# Mutations at the interface of a minibinder and an archaeal DUF1844 protein

The target is a DUF1844 domain-containing protein from Archaea, and the sequence used may represent one domain of it. Its binding site combines two helical stretches with neighbouring loops. The binder is a helical miniprotein of 72 residues. All structures and binding effects described here are computed, and none is measured.

Target sequence: MSDDILQSEESIKFFSLIHMLQRSALVGLGLMPDHEGEFTPHLEEAKAAIDLIGMLQKRTEGNLEDVEQTLLQGILTELRMQFVQAPKEVERKQAEEQAAEELKQTFEDPQSASVETLIDDDEGSDSEE

Starting binder: SKEEIKKSIERIVNYMANVIKEDLENGWYSREEAKRMLARYLPLLDVLERKYGVEVPKEEFEKLYRKLEEAV

Computed backbone of the complex, before any changes:
């Protein structure tokens, strides 16, 4: 009777802890905002949070329900995959920011804007069926 | 048994949905952050379905997702 309630409470407490660590890892990966609202990677902090989840997995080995163990492993595997890929994602984001900055500088030079290009649309080329 | 496994999955799914919902209501998550967290759990639900041969109620996640789009 009350065994299901007690198991639910312990499972909730455990995954509440895992959730907090997962959030910390995602913030460190730059995939969620920090306390200032910024998406800034701090890969050493991400690794520390991921390693804590791995420590909890080892310390709870043999003491979790099979479903709990499967879910925990899935969370850990995903975070480790994101961590391995994080340097490439930082490089991609930096390239996107650089491209956006270059476009912004183009707007700051109004004489170089080619408004005439927009006017020279060739409207008759698609009239053939 | 499969019924016990299914109950465990439903308990965990309900927990994940409630935590995300509470975090959003308390201002810890934006709507987009909550969607990102839900999206990270969807592949895990597929793994559980395949490993244990049970149906997981994905409709509850879709319902929560719609509520997150309506939350302000």

Binder helix 1 runs from target V67 and E68 past target I12 and S16 to H19. Helix 2 extends from the target loop at M32 and P33, across target Q22 and L26, to target T70 and D66. All mutations are in the binder. Each mutant is made from and compared with the current lead, initially the starting binder.

## The two contact helices

E33Q+Y52T is predicted to bind much worse. In the current lead, binder E33 rests against target M32 and P33, while Y52 covers target D66 and V67 and hydrogen-bonds to the D66 backbone and T70. The mutant cannot be placed reliably on the target. Both ends of helix 2 change at once, so their contributions are not separable here.

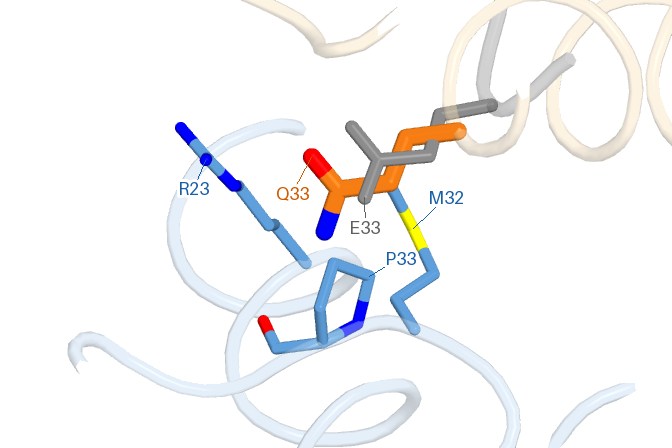
E33Q overlaid on the earlier pose, with the old side chain in gray, the new one in orange and target R23, M32 and P33 in blue. Dashes in these pictures mark polar contacts in a single prediction; only those that persist from model to model count as bonds in the text.

With Y15I, predicted binding is stronger, and this mutant becomes the current lead. The tyrosine touches target I12 and hydrogen-bonds to S16, whereas isoleucine lies against target S11 and I12. Nearby, binder R11 gains a salt bridge to target E68. A compact branched side chain may fit this helix surface well enough to outweigh the lost hydrogen bond.

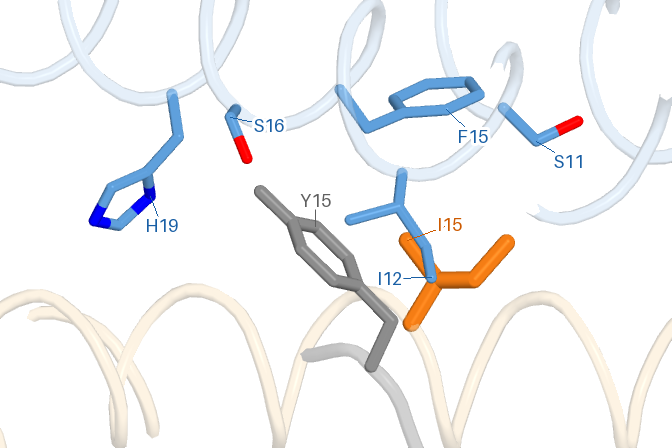
Y15I beside target S11, I12, F15, S16 and H19.

Y41F makes predicted binding much weaker. Binder Y41, midway along helix 2, hydrogen-bonds to target H19 and Q22, and the mutant yields no dependable bound structure. Phenylalanine lacks only the hydroxyl, which suggests that this polar patch needs a hydrogen-bonding partner and that the ring alone is insufficient.

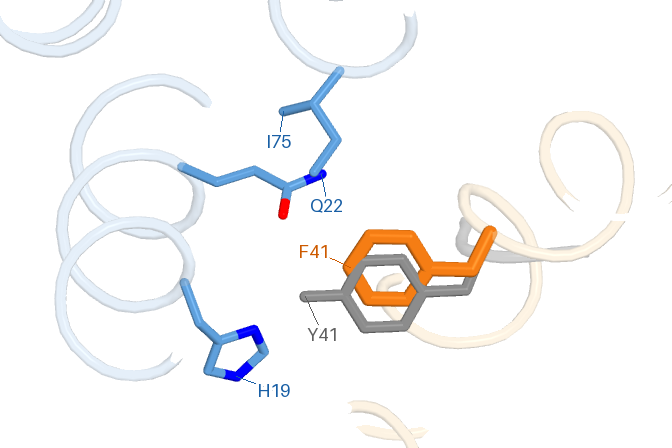
Y41F with target H19, Q22 and I75.

The helix 1 mutant S8P+I15L is predicted to bind worse. Binder S8 hydrogen-bonds to target E65 and contacts V67, but proline only grazes V67. Leucine at position 15 keeps target I12 and trades S11 for F15. Binder R11 also loses its salt bridges to target E65 and E68, and binder M16 leaves target F15. Proline may distort the helix, although the leucine could share responsibility.

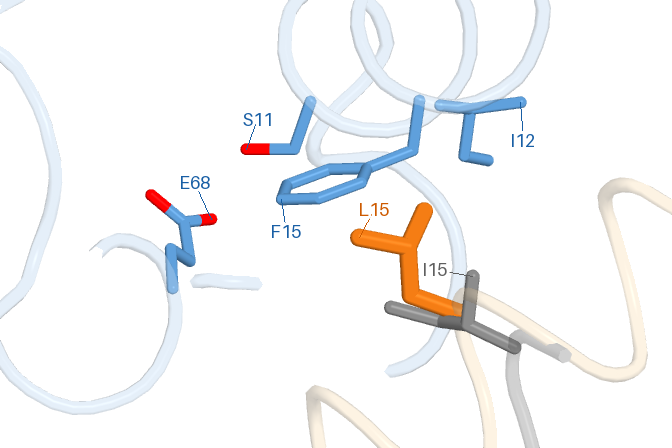
I15L near target S11, I12, F15 and E68.

V47I leaves predicted binding about the same and is not retained. Either side chain at this helix 2 position only brushes target T70, so the added carbon appears to find little to grip. Binder M16 loses contact with target F15 at no evident cost.

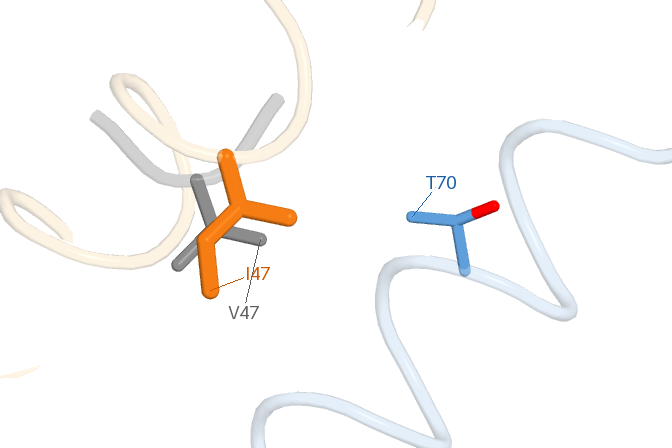
V47I next to target T70.

## Helix 1 from target V67 to H19, and the neighbouring surface

Predicted binding is much weaker for I5W+S8L. Binder I5 sits at the fringe of the interface near target V67, and S8 supplies the hydrogen bond to target E65. The mutant's placement is too uncertain to assign contacts. Leucine cannot make that side-chain bond, and either larger residue might crowd this end of the helix.

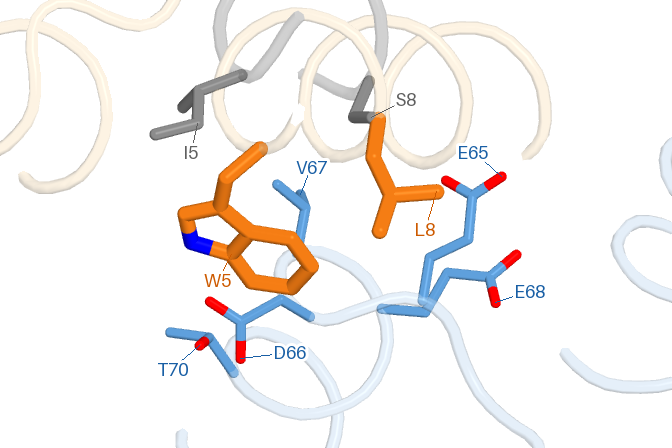
I5W+S8L overlaid on the earlier pose, near target E65, D66, V67, E68 and T70.

S8A+I12S is predicted to bind much worse. It removes the hydroxyl that binds target E65 and shortens binder I12, which lies against target V67, E68 and L71. No reliable complex emerges. A small polar serine probably covers this largely hydrophobic patch poorly, but neither mutation is tested alone.

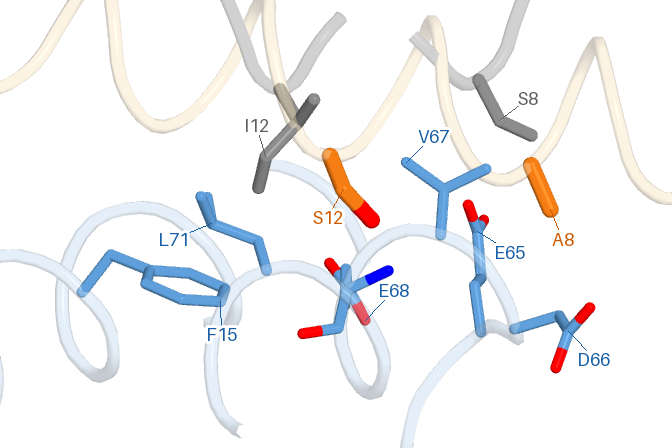
S8A+I12S overlaid on the earlier pose, near target F15, E65, V67, E68 and L71.

For I20N, predicted binding is much weaker. Binder I20 contacts target H19, and the mutant has no well-defined binding mode. Asparagine is polar and less favourable in a helix, so it may disturb the binder's own packing as well as this contact.

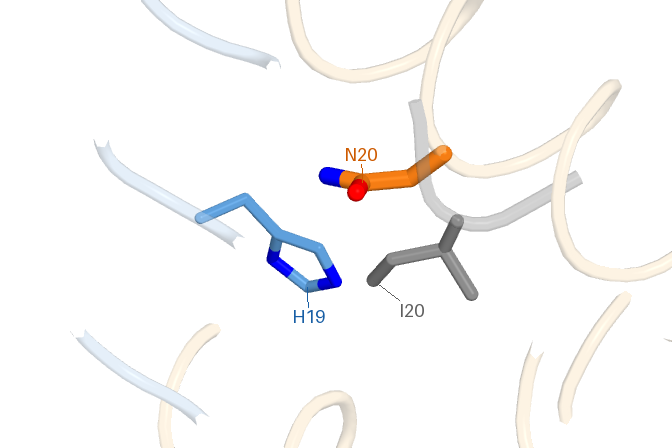
I20N overlaid on the earlier pose, beside target H19.

I12L+L44Q is predicted to bind better, and both mutations are carried forward. Leucine at position 12 keeps target V67, E68 and L71 and also reaches F15. On helix 2, glutamine at position 44 stays against target L71 and G74, gives up I75 and hydrogen-bonds to the G74 backbone. Binder Y41 additionally settles against target Q22. Fuller hydrophobic coverage, the new polar bond or both could explain the gain.

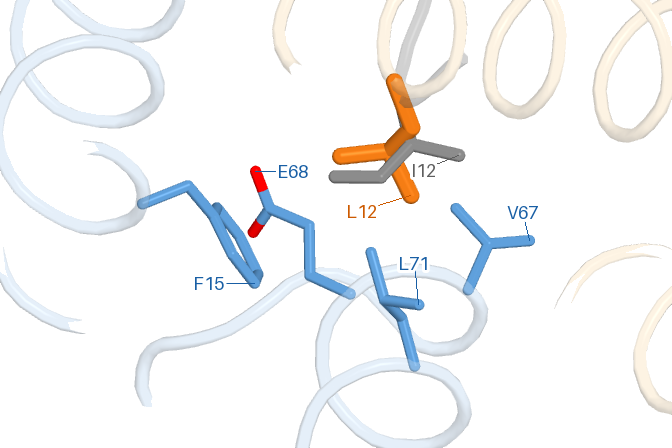
I12L among target F15, V67, E68 and L71.

Predicted binding is essentially unchanged by V19A, and the current lead stays. Binder V19 touches target S16 and H19, while alanine reaches only H19, and binder M16 loses target L71. The missing contacts seem to contribute little.

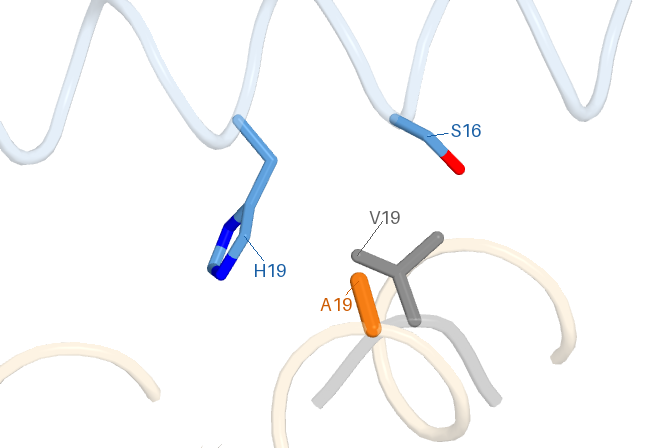
V19A facing target S16 and H19.

V19L+W28E gives stronger predicted binding and becomes the current lead. Leucine contacts target S16 and H19, as valine does. Position 28, in the loop after helix 1, hydrogen-bonds to target R23 through its backbone with either side chain. These unchanged contacts do not explain the gain. Leucine's higher helix propensity, or a negative charge near target R23, might contribute.

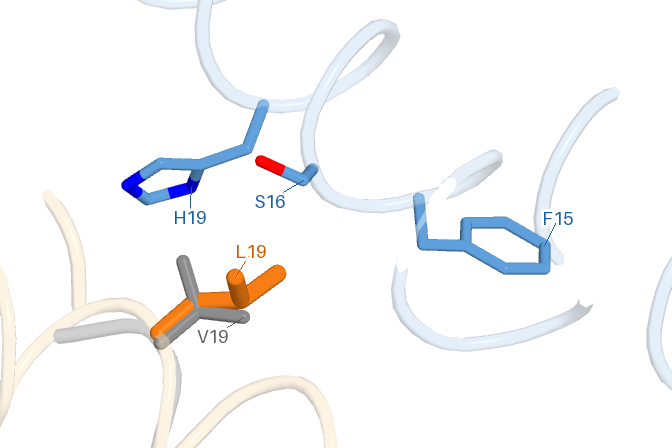
V19L with target F15, S16 and H19.

## The centre of the site and its flanks

R40E+Y41R is predicted to bind worse. Binder R40 lies on target L26 and forms a salt bridge with E78. Glutamate keeps the L26 contact and hydrogen-bonds to target Q82, but brings a like charge close to E78. Arginine at position 41 still hydrogen-bonds to target H19 and Q22, without the tyrosine's packing. Elsewhere, binder Q44 loses its hold on target G74, and binder R36 shifts from target F39 to L31. Charge repulsion and loss of the ring are both plausible causes.

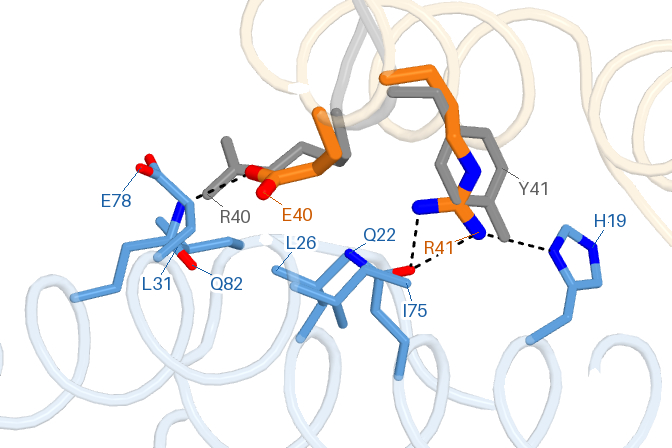
R40E+Y41R with target H19, Q22, L26, E78 and Q82.

R36I has little effect on predicted binding and is not kept. This helix 2 arginine contacts target M32 and F39, whereas isoleucine contacts only M32. Binder Y41 also stops packing against target Q22. Neither the positive charge nor the reach to F39 appears essential.

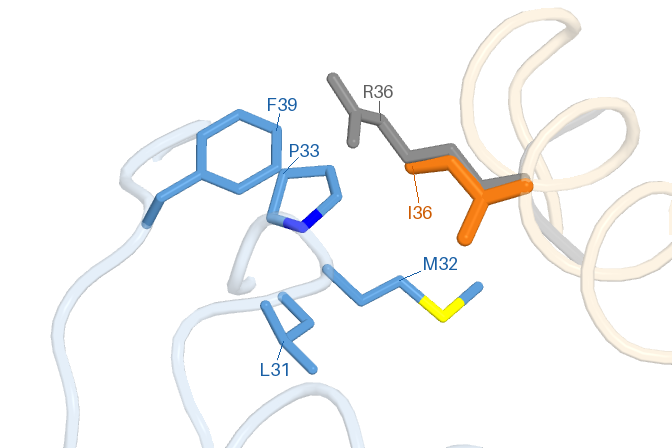
R36I near target L31, M32, P33 and F39.

With I9Q+Y41A, predicted binding is much weaker. Binder I9 provides a nonpolar contact to target V67, and Y41 both leans on and hydrogen-bonds to target H19 and Q22. The mutant cannot be positioned with confidence. Given the Y41F result, removing ring and hydroxyl together could suffice, although I9Q may add to the loss.

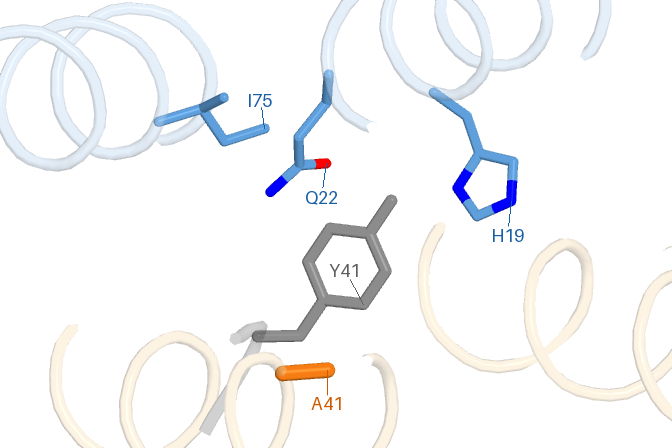
Y41A overlaid on the earlier pose, near target H19, Q22 and I75.

L12Y+M37F is predicted to bind much worse. Tyrosine at position 12 gains target S11 and hydrogen bonds to E65 and E68, but leaves L71. Phenylalanine at position 37 keeps the methionine's contacts with target H19, Q22, L26 and M32 and adds R23. Meanwhile, binder Y41 loses its packing against target H19, and binder Y52 loses a hydrogen bond to target D66. One or both rings may make their new contacts at the expense of the overall fit.

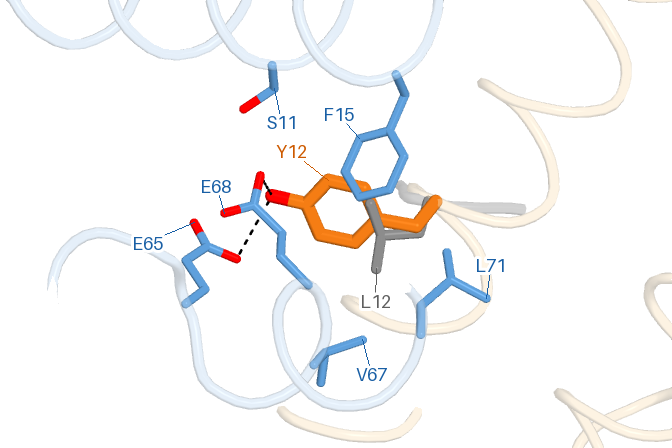
L12Y among target S11, F15, E65, V67, E68 and L71.

## Helix 3 and the ends of helix 2

Predicted binding is stronger for K67L, which is carried forward. This helix 3 position makes no persistent target contact as lysine or leucine. Binder L48 gains a contact with target V67, while binder S8, M16 and Y41 lose packing against target V67, F15 and Q22, respectively. These shifts offer no clear explanation, and the effect may act indirectly through the binder's fold.

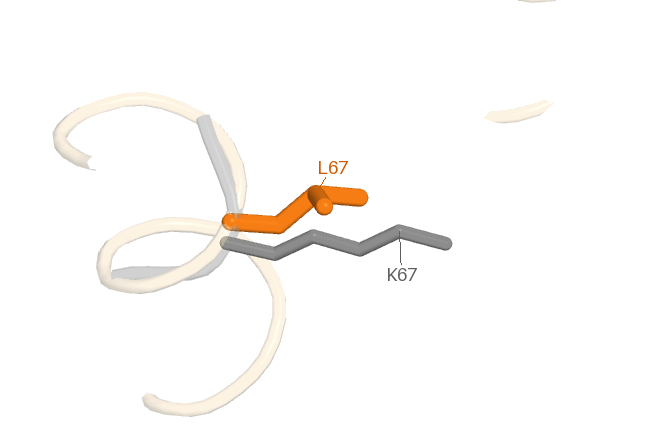
K67L, with no target residue near enough to be drawn.

Y52T alone is predicted to bind worse. Binder Y52 spans target D66, V67 and T70, hydrogen-bonding to D66, including its backbone, and to T70. Threonine scarcely reaches V67, and binder K51 loses its hydrogen bond to target T70. Binder M16 and Y41 recover their packing against target F15 and Q22, apparently without compensating. Threonine keeps a hydroxyl but is probably too short to use it here.

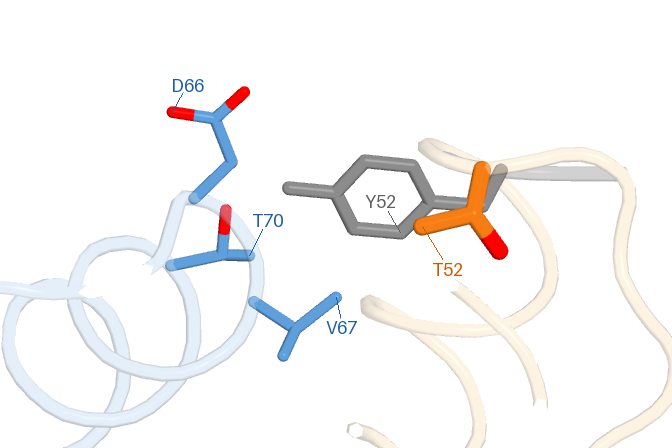
Y52T beside target D66, V67 and T70.

For E33D+Y52L, predicted binding is weaker. Aspartate stays against target M32 and P33 but lacks the salt bridge that binder E33 now makes with target R23. Leucine retains only target V67. Binder K51 and R36 lose hydrogen bonds to target T70 and the L31 backbone, and the packing of binder Y41 moves from target H19 to Q22. Binder S8 and M37 pick up target V67 and L26. As with Y52T, the missing tyrosine bonds are a likely cause, although E33D is not isolated.

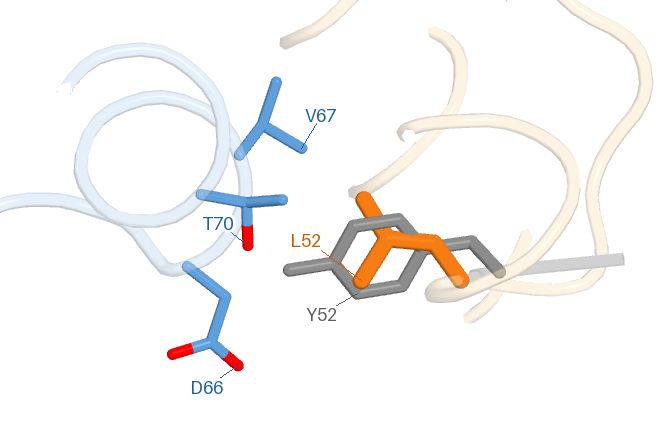
Y52L beside target D66, V67 and T70.

Y29Q+E33R+R36V is predicted to bind better and becomes the current lead. Binder Y29 hydrogen-bonds to target H19 and contacts H19 and R23, whereas glutamine only skims the target loop from P33 to G37. Arginine at position 33 keeps target M32 and P33 and replaces the R23 salt bridge with a hydrogen bond to the P33 backbone. Valine at position 36 keeps target M32 but gives up F39 and the L31 backbone bond.

The surroundings also rearrange. Binder D23 now lies against target H19 and forms a salt bridge with R23, and binder E32 meets target P33. Binder E28 and Y41 lose their hydrogen bonds to target R23 and Q22, and binder L48 leaves target V67. D23 may take over the former roles of binder Y29 and E33, but no single mutation can be credited.

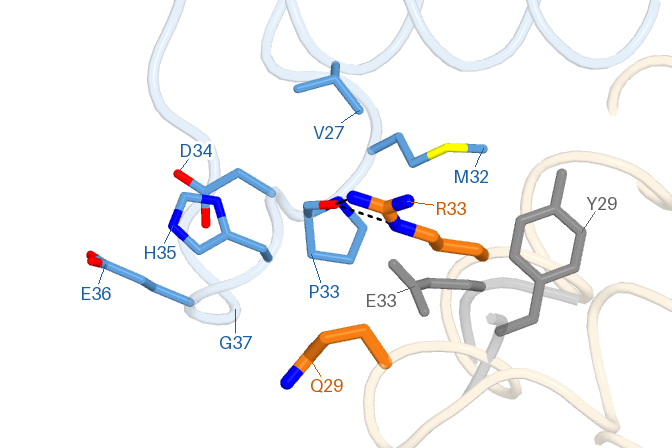
Y29Q+E33R near target V27 and the loop from M32 to G37.

## The interface as a whole

This mutant is the best design overall and is predicted to bind much better than the starting binder. It carries I12L+Y15I+V19L+W28E+Y29Q+E33R+R36V+L44Q+K67L.

Final binder: SKEEIKKSIERLVNIMANLIKEDLENGEQSRERAKVMLARYLPQLDVLERKYGVEVPKEEFEKLYRLLEEAV

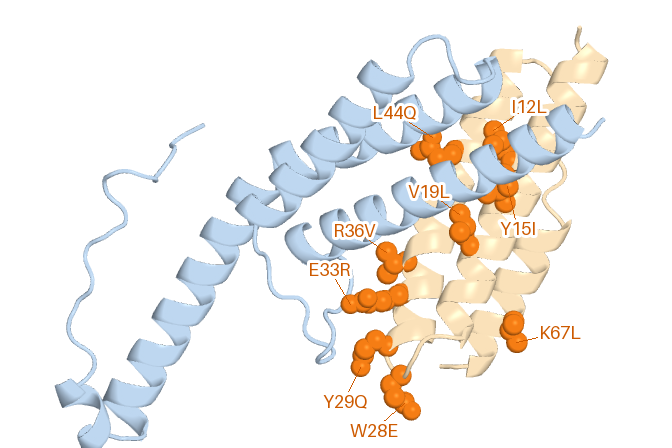
The whole final complex, with the target in pale blue, the binder in pale orange and side chains that differ from the start as orange spheres.

On helix 1, the predictions favour medium-sized aliphatic side chains: leucine at position 12 against target F15, V67 and L71, isoleucine at 15 against target S11 and I12, and isoleucine retained at 20. Polar residues border this strip, with binder S8 and R11 engaging target E65, and binder D23 engaging target H19 and R23.

On helix 2, they favour tyrosine at 41, bonded to target H19, and at 52, bonded to target D66 and T70. Single mutations support both choices. Methionine at 37, arginine at 40 opposite target E78, and side chains at 33 and 44 that bond to the target backbone are supported only in combination. Positions 19, 36 and 47 tolerate the aliphatic replacements tried, and leucine is preferred to lysine at 67, outside the interface.

The predictions argue against removing the Y41 hydroxyl, shortening Y52 or placing asparagine at 20. Combined mutations also caution against replacing binder S8, placing serine or tyrosine at 12, adding aromatic bulk at 5 or 37, and setting a negative charge beside target E78.